# Side-chain substitutions in a minibinder against an orchid lipid kinase

The target, 1-phosphatidylinositol-3-phosphate 5-kinase from Dendrobium catenatum, presents a largely helical site where leucines and phenylalanines lie among lysines, glutamates and a glutamine. A 71-residue minibinder has to cover the nonpolar patches while leaving the polar groups with partners or access to water. All structures and outcomes here come from a prediction model, and real binding may differ.

Target sequence: MGGYRGFKGNGGDPRVRKLKMLVFEGEDGHGWIYKVERYFAVNGLTEEEKMTATRLCLEGKALAWYQWRDRREPIRSWRQFKDCLLERFRADEGGDFYEQFFALTREGIVADYRDKFEYLASRLDHILESTMEGNFIKGLKPKIRTAVRLLELRNLGKAMELAQLVEDQKKFHLNFKSHLNSN

Starting binder: GPTPAERRMFRRARRLARRFKRALAAGDERAIRRVYRRIRRMTQAEIRAVFQFLFADPEASRLFNEYLDRH

Folding the sequences together gives this model.
């Protein structure tokens, strides 16, 4: 065994059981279908194997929808499944994540901005760390942006931490001062 | 309570925060830049401690904000 299941040229692997990380939860149905169809083609799956693999990939609201829909009107083919999935989940709702990412600015508290930034960034490929850092800083309110720029941290996580600290500075006055045993 | 390592980190952070306040009060740009260079090399936990100590002092917080307003 060698601790590795022998995928170095071994034939007859149960490729259906190795369909990992292609989870569908209801977002970007067209993108998901593209990836899954590539997997099917590369691995030569039969129609029955495609349907089995598909059931393993569904989670969240996609799984709930599938269980309900299949019970009422059984889905018998991959083509039928694609049509039903795209109709139910409207594949174009995701929009252009690059456009949203570069247009993003802080409109509320830094924590909410950070959450939105991380969400959009997770949908993008091949963005340089320096570009991500610059875009995050650009979207901050002016005083917070100045504080982060002056320190030149060159680290997205540190920039995010400092931005929150600067926004929250007043909350440290009483509690931290008494903890320090100041004169 | 805090570990010995945490106590050492807090002492270092408190000293640096006091240096930062003094540099801000004096308008000493060279001293401020030296503090920045120290902060740049710190971990996230150390940076958090430095700014928590700085912002716990309302006068230091005011001086920091005035410095930002000039930039």
């Amino acid at each position: 065994m060698g601790g590795y299941r022998g995928f170095k040229g071994n034939g007859g692997d149960p490729r259906v059981r190795k369909l990992k990380m292609l989870v569908f939860e209801g977002e970007d149905g067209h993108g998901w279908i593209y990836k899954v169809e590539r997997y099917f083609a590369v691995n030569g799956l039969t129609e029955e194997e495609k349907m089995t693999a598909t059931r393993l990939c569904l989670e969240g609201k996609a799984l709930a929808w599938y269980q309900w829909r299949d019970r009422r009107e059984p889905i018998r083919s991959w083509r039928q499944f694609k049509d039903c999935l795209l109709e139910r989940f409207r594949a174009d709702e995701g929009g252009d994540f690059y456009e949203q990412f570069f247009a993003l600015t802080r409109e509320g508290i830094v924590a909410d901005y950070r959450d939105k930034f991380e969400y959009l960034a997770s949908r993008l490929d091949h963005i340089l760390e320096s570009t991500m850092e610059g875009n995050f800083i650009k979207g901050l309110k002016p005083k917070i942006r100045t504080a982060v720029r002056l320190l030149e941290l060159r680290n997205l996580g540190k920039a995010m931490e400092l931005a929150q600290l600067v926004e929250d500075q007043k909350k440290f006055h009483l509690n931290f001062k008494s903890h320090l045993n100041s004169n | 309570g805090p570990t010995p390592a945490e106590r050492r980190m807090f002492r270092r952070a408190r000293r640096l925060a006091r240096r930062f306040k003094r540099a801000l009060a004096a308008g000493d740009e060279r001293a401020i830049r030296r503090v920045y260079r120290r902060i740049r090399r710190m971990t996230q936990a150390e940076i958090r401690a430095v700014f928590q100590f700085l912002f716990a002092d309302p006068e230091a917080s005011r001086l920091f904000n005035e410095y930002l307003d000039r930039h």

Residues numbered up to 71 belong to the binder, and those above 140 to the target. Each trial modifies, and is compared with, the best design so far, called the template.

## Trial 1

Arg40 to Phe and Arg48 to Gln remove salt bridges to Glu152 and Glu161. Phe55 to Met replaces a ring resting on Leu165, Val166, Gln169 and Phe172, and Tyr67 to Phe alters a contact with Leu150.

Predicted binding is greatly reduced, and the model cannot place the binder reliably. Losing two charge pairs and a well-packed ring together may be too costly.

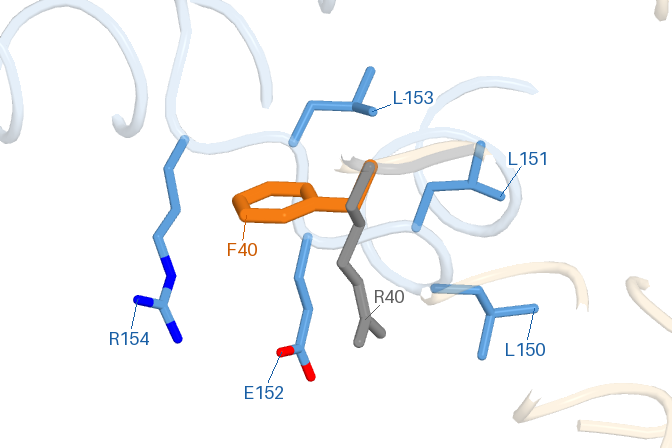
Arg40 to Phe near Leu151 and Glu152, overlaid on the template's pose, with the old side chain gray, the new one orange and target residues blue. Here and below, any dashes link polar atoms that lie close in one sampled model; the description keeps to bonds found in a majority of the models.

## Trial 2

Arg40 to Trp gives up the Glu152 salt bridge and a hydrogen bond to the Leu151 backbone. Phe55 to Met again removes the ring beside Phe172.

Again predicted binding is sharply reduced, with no dependable complex. Changing these two positions is enough to lose the pose, though their shares cannot be separated.

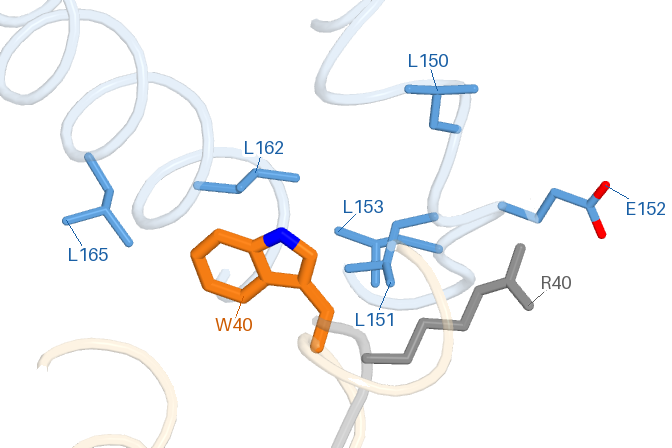
Arg40 to Trp beside Leu151, Glu152 and Leu153.

## Trial 3

Gln44 to Val and Ile47 to Leu change two helix 3 residues that both lie against Lys158.

Predicted binding is improved, and this design becomes the template. Val44 packs against Glu161, while Leu47 keeps Lys158 and reaches Leu153. Arg48 adds packing on Glu161, and the Arg40 backbone hydrogen-bonds to Lys158. The pair probably fits more closely around the nonpolar stems of these charged target residues.

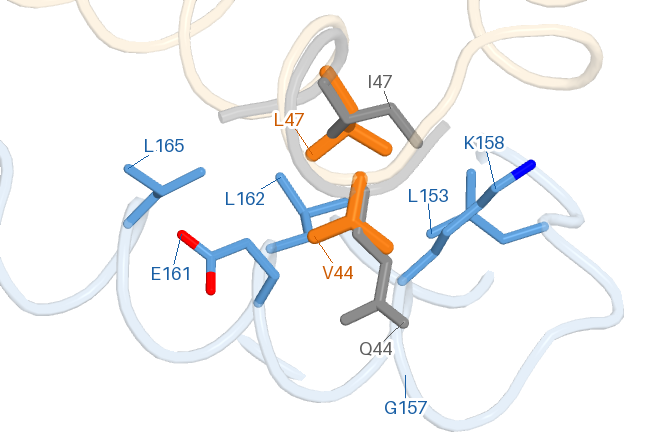
Ile47 to Leu and Gln44 to Val near Leu153, Lys158 and Glu161.

## Trial 4

Phe51 to Tyr adds a hydroxyl to a ring touching Leu151, Leu162 and Leu165. Phe53 to His alters packing on Phe176 and Leu180, Phe55 to Gln replaces the ring on Val166 and Phe172, and Asp57 to Phe changes a loop residue without steady contact.

The set leaves predicted binding much reduced and the pose uncertain. Polar groups on three nonpolar patches would plausibly shed water without compensation.

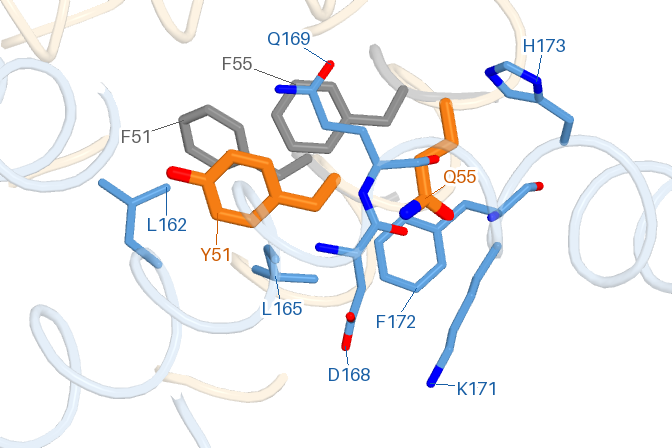
Phe55 to Gln and Phe51 to Tyr near Leu162, Leu165 and Phe172, overlaid on the template's pose.

## Trial 5

Tyr36 to Ile replaces a ring on Leu150 and Leu151, Arg40 to Val removes the partner of Glu152, and Val44 to Gly strips the side chain on Glu161. Ala49 to Val involves no steady contact.

Here predicted binding is reduced. Ile36 touches only Leu151, Val40 keeps only the backbone bond to Lys158, and Gly44 merely grazes that lysine. Ile39, Leu47 and Phe51 each lose a leucine contact, suggesting that the shorter side chains loosen the surrounding interface.

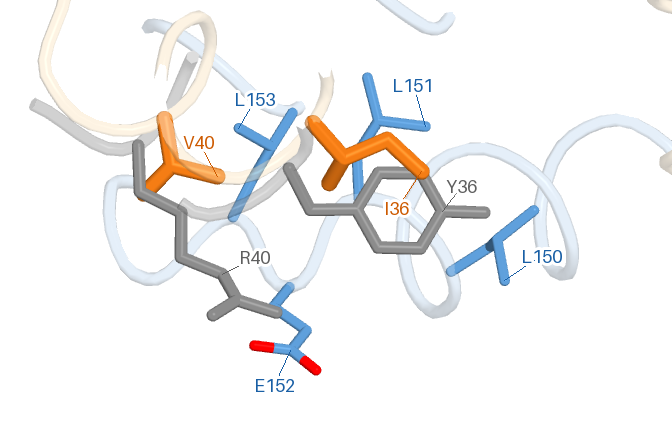
Arg40 to Val and Tyr36 to Ile near Leu150, Leu151 and Glu152.

## Trial 6

Arg41 to Ile changes a residue that brushes Lys158, and Met42 to Ala one whose backbone binds it. Arg48 to Gln neutralizes the partner of Glu161, and Leu68 to Met alters packing on Lys143, Thr146 and Ala147.

The result is reduced predicted binding. Positions 41 and 42 keep their contacts, but Gln48 touches only Leu165. Met68 trades Lys143 for Leu150, and Asp69 loses its salt bridge to Lys143. The two missing charge pairs are a likely cost.

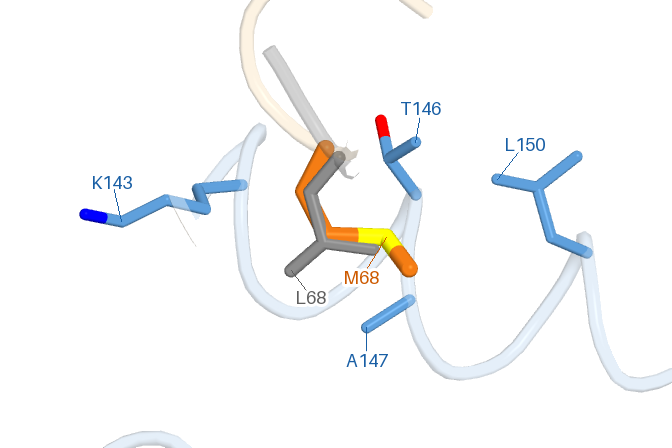
Leu68 to Met among Lys143, Thr146, Ala147 and Leu150.

## Trial 7

Arg40 to Tyr puts a ring in place of the charge facing Glu152. Gln52 to Trp enlarges a residue lying on Phe172 and Phe176.

Predicted binding is reduced by a wide margin. Tyr40 packs on Glu152, Leu153 and Arg154, while Trp52 retains only Phe172. Arg48 and Phe64 lose packing, although Asn65 gains Lys143. The added aromatic surface apparently does not repay the lost salt bridge and packing.

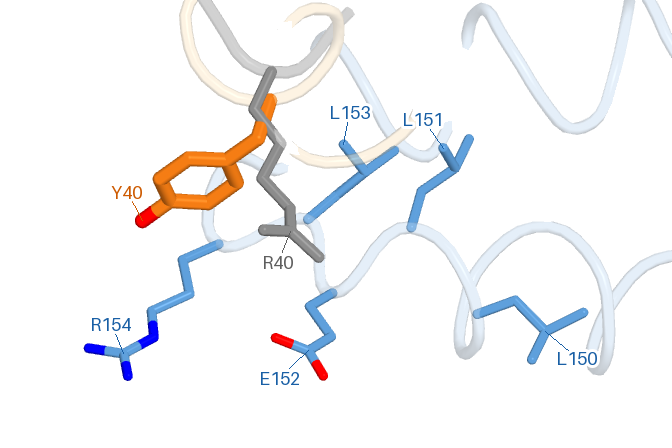
Arg40 to Tyr against Glu152, Leu153 and Arg154.

## Trial 8

Arg40 to Tyr and Asp69 to Ile remove salt bridges to Glu152 and Lys143. Leu47 to Phe enlarges the residue on Leu153 and Lys158, and Phe10 to Asp changes one that skims His179.

Predicted binding is strongly reduced. Phe47 additionally reaches Glu161 and Leu162, but Tyr40 keeps only its backbone bond, Asp10 and Ile69 make no steady contact, and Ile39 and Arg48 lose packing. The missing charge pairs may outweigh anything the larger ring offers.

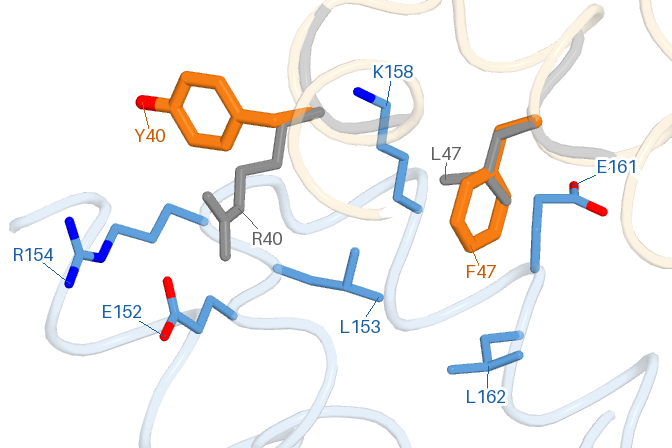
Leu47 to Phe and Arg40 to Tyr near Glu152, Leu153 and Lys158, with the template overlaid on the new pose.

## Trial 9

Phe55 to Glu puts a charge where the ring meets Leu165, Val166 and Phe172. Met42 to Gln changes the loop bound to Lys158, Leu68 to Gln alters packing around Ala147, and His71 to Val changes a Leu150 contact.

A large reduction in predicted binding follows, with no reliable placement. Polar side chains at 55 and 68 probably suit these packing sites poorly.

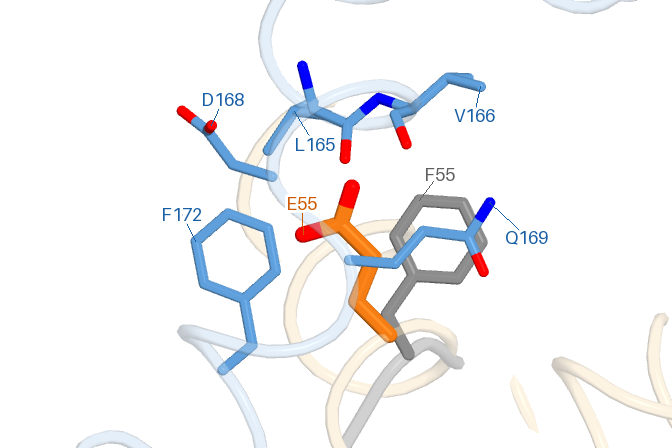
Phe55 to Glu near Leu165, Val166 and Phe172, overlaid on the template's pose.

## Trial 10

Tyr36 to Val and Tyr67 to Leu shrink two residues on Leu150. Arg41 to Ser shortens a marginal Lys158 contact, and Phe51 to His changes the ring amid Leu151, Leu162 and Leu165.

Predicted binding is far reduced, and the complex is poorly defined. A polar imidazole among three leucines is a plausible cause, though not an isolated one.

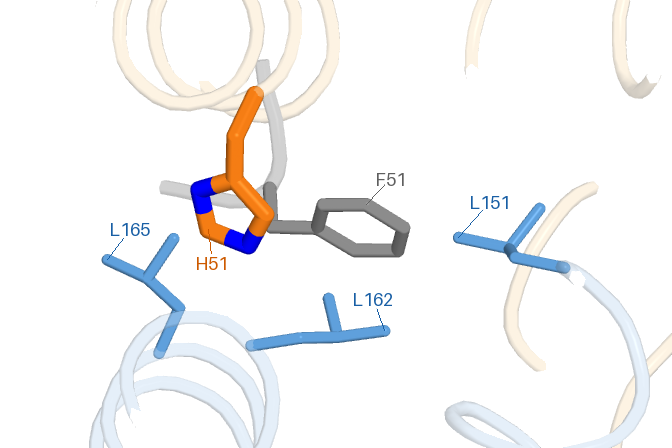
Phe51 to His among Leu151, Leu162 and Leu165.

## Trial 11

Tyr36 to Lys replaces the ring on Leu150 and Leu151, and Phe10 to Arg changes the residue skimming His179. Ala31 to Gly and Ala45 to Pro involve no steady contacts.

With these four, predicted binding is improved, and all enter the template. Lys36 hydrogen-bonds to the Leu150 backbone, while the other three stay off the target. Leu47 gains Glu161 and Arg48 loses Leu165. The new bond may help, as may proline in the first turn of helix 3, where its ring is readily accommodated.

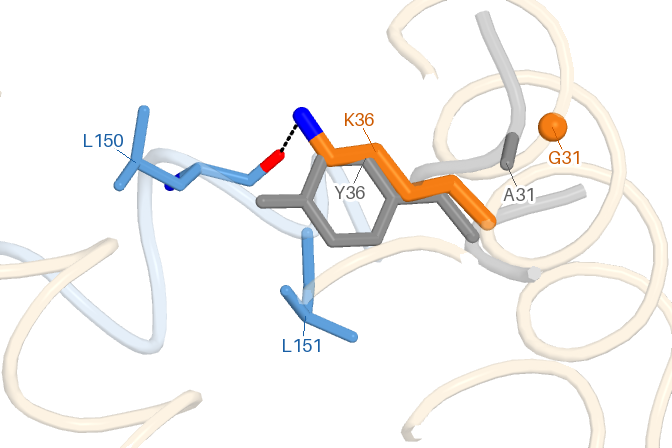
Tyr36 to Lys and Ala31 to Gly, with the target's Leu150 and Leu151.

## Trial 12

Val44 to Ala trims the contact with Glu161, and Leu47 to Gln makes the residue on Leu153, Lys158 and Glu161 polar. Ala56 to Leu adds bulk where Phe172 and His173 are just within reach, and His71 to Val alters packing on Leu150.

Predicted binding is heavily reduced, and no trustworthy pose emerges. Weaker nonpolar packing at 44 and 47 could be responsible.

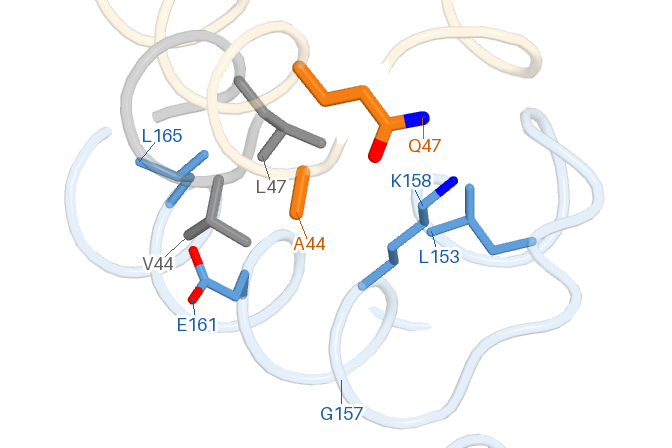
Leu47 to Gln and Val44 to Ala near Leu153, Lys158 and Glu161.

## Trial 13

Met42 to Glu adds charge to the loop bound to Lys158, and Leu47 to Tyr enlarges the residue between Leu153 and Glu161. Ala56 to Thr sits at the edge of Phe172, and Ser61 to Tyr changes a contact with Gln169.

The model finds no convincing complex, and predicted binding is greatly reduced. Two bulky tyrosines may crowd the interface.

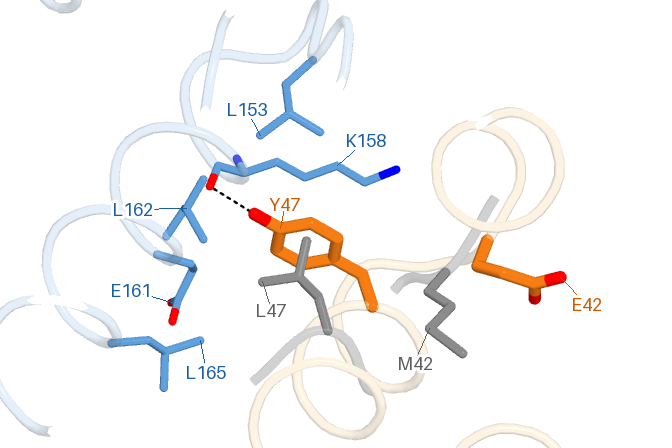
Leu47 to Tyr and Met42 to Glu near Leu153, Lys158 and Glu161.

## Trial 14

Thr3 to Ser changes a residue off the interface, and Met42 to Leu one that binds Lys158 through its backbone.

Predicted binding is essentially unchanged, so the template stays. Leu42 keeps the hydrogen bond, as expected of a main-chain interaction. Ile39 loses Leu151 and Leu47 loses Leu153, at little apparent cost.

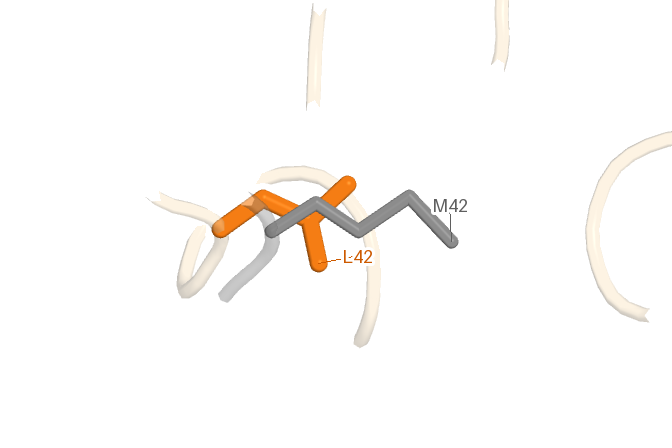
Met42 to Leu, with no target residue close enough to draw.

## Trial 15

Arg41 to Trp enlarges a slight Lys158 contact, and Arg48 to Tyr removes the Glu161 salt bridge. Phe55 to Leu replaces the ring spanning Leu165 to Phe172, and Leu68 to Met alters packing around Thr146.

Predicted binding is steeply reduced, leaving the pose unresolved. Nonpolar character alone may not suffice at 55, though the lost salt bridge could also explain this.

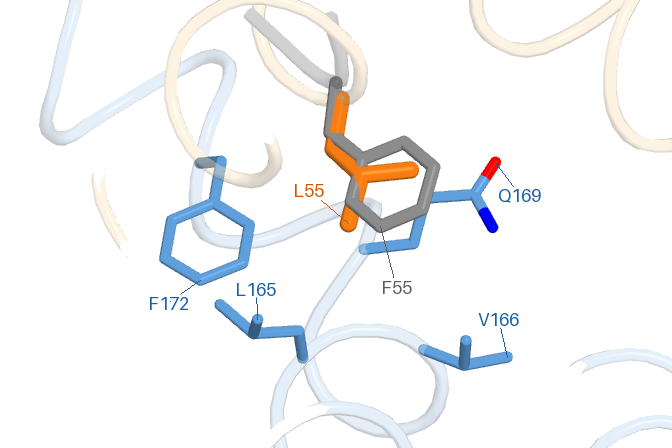
Phe55 to Leu near Leu165, Val166, Gln169 and Phe172, overlaid on the template's pose.

## Trial 16

Phe55 to Trp enlarges the ring on Leu165, Val166, Gln169 and Phe172, and Tyr67 to Leu changes a Leu150 contact. Phe20 to Trp and Val50 to Leu alter residues with no steady target contact.

Predicted binding is improved, and the template takes all four. Trp55 gives up Val166 but keeps Gln169 and Phe172 and hydrogen-bonds to the Leu165 backbone. Trp20 reaches Leu151, Leu67 stays on Leu150, and Leu50 remains off the target. Ala56 settles on Phe172, while Leu47 retains only Lys158. The indole at 55 probably contributes by combining a broad face with a hydrogen-bond donor.

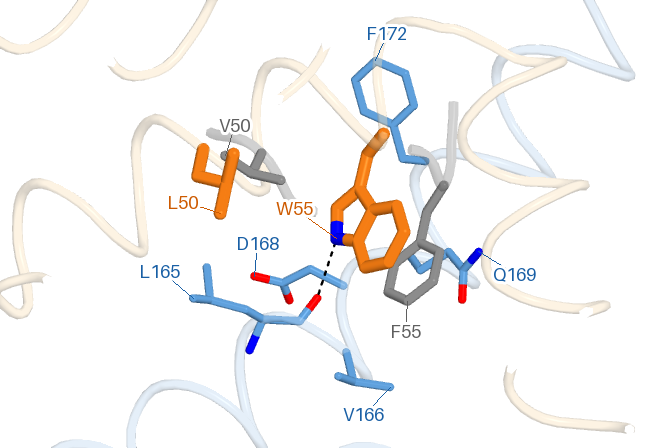
Phe55 to Trp and Val50 to Leu, with the target's Leu165, Gln169 and Phe172.

## Trial 17

Leu47 to Ile alters packing on Lys158, and Arg48 to Asn removes the Glu161 salt bridge. Trp55 to Thr takes the indole off Gln169 and Phe172, and Phe64 to Glu puts a charge against Ala147.

Predicted binding is drastically reduced, with no credible placement. Removing two rings and a charge pair probably leaves too little to hold the binder.

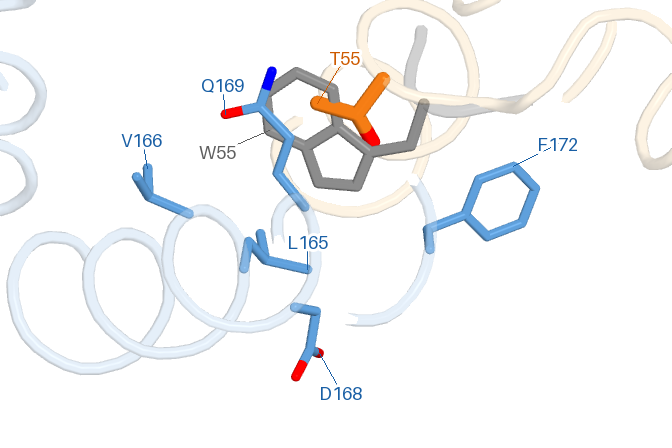
Trp55 to Thr near Leu165, Gln169 and Phe172, overlaid on the template's pose.

## What this target wants from a binder

The best design comes from trial 16 and carries the substitutions of trials 3, 11 and 16. Its predicted binding is greatly improved over the start, and its interface is modelled with confidence.

Final binder: GPTPAERRMRRRARRLARRWKRALAAGDERGIRRVKRRIRRMTVPELRALFQFLWADPEASRLFNELLDRH

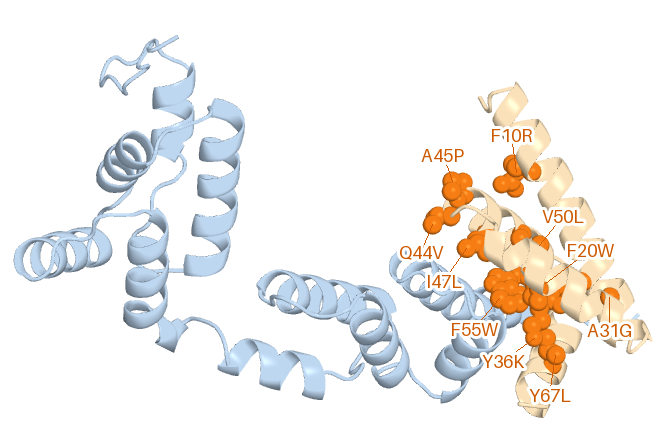
The final complex, with the target pale blue, the binder pale orange and side chains that differ from the start as orange spheres.

The predictions favor an aromatic center, with Phe51 among Leu151, Leu162 and Leu165, and a large ring at 55, best seen with Trp, against Gln169 and Phe172. They also favor arginines at 40 and 48, paired with Glu152 and Glu161. Between these, modest aliphatic residues at 44 and 47 cover Glu161 and Lys158, which the backbone at 40 and 42 also binds.

Around this center, Trp20 and Ile39 cover Leu151, Lys36 and Leu67 meet Leu150, Phe64 and Leu68 pack on Ala147, and polar Ser61 and Asn65 hydrogen-bond to Gln169.

Substitutions always came in groups, so individual assignments remain inferences. Still, the predictions consistently disfavor designs that replace either salt-bridging arginine, make 51 more polar, put a nonaromatic residue at 55, or place a ring or polar group at 47.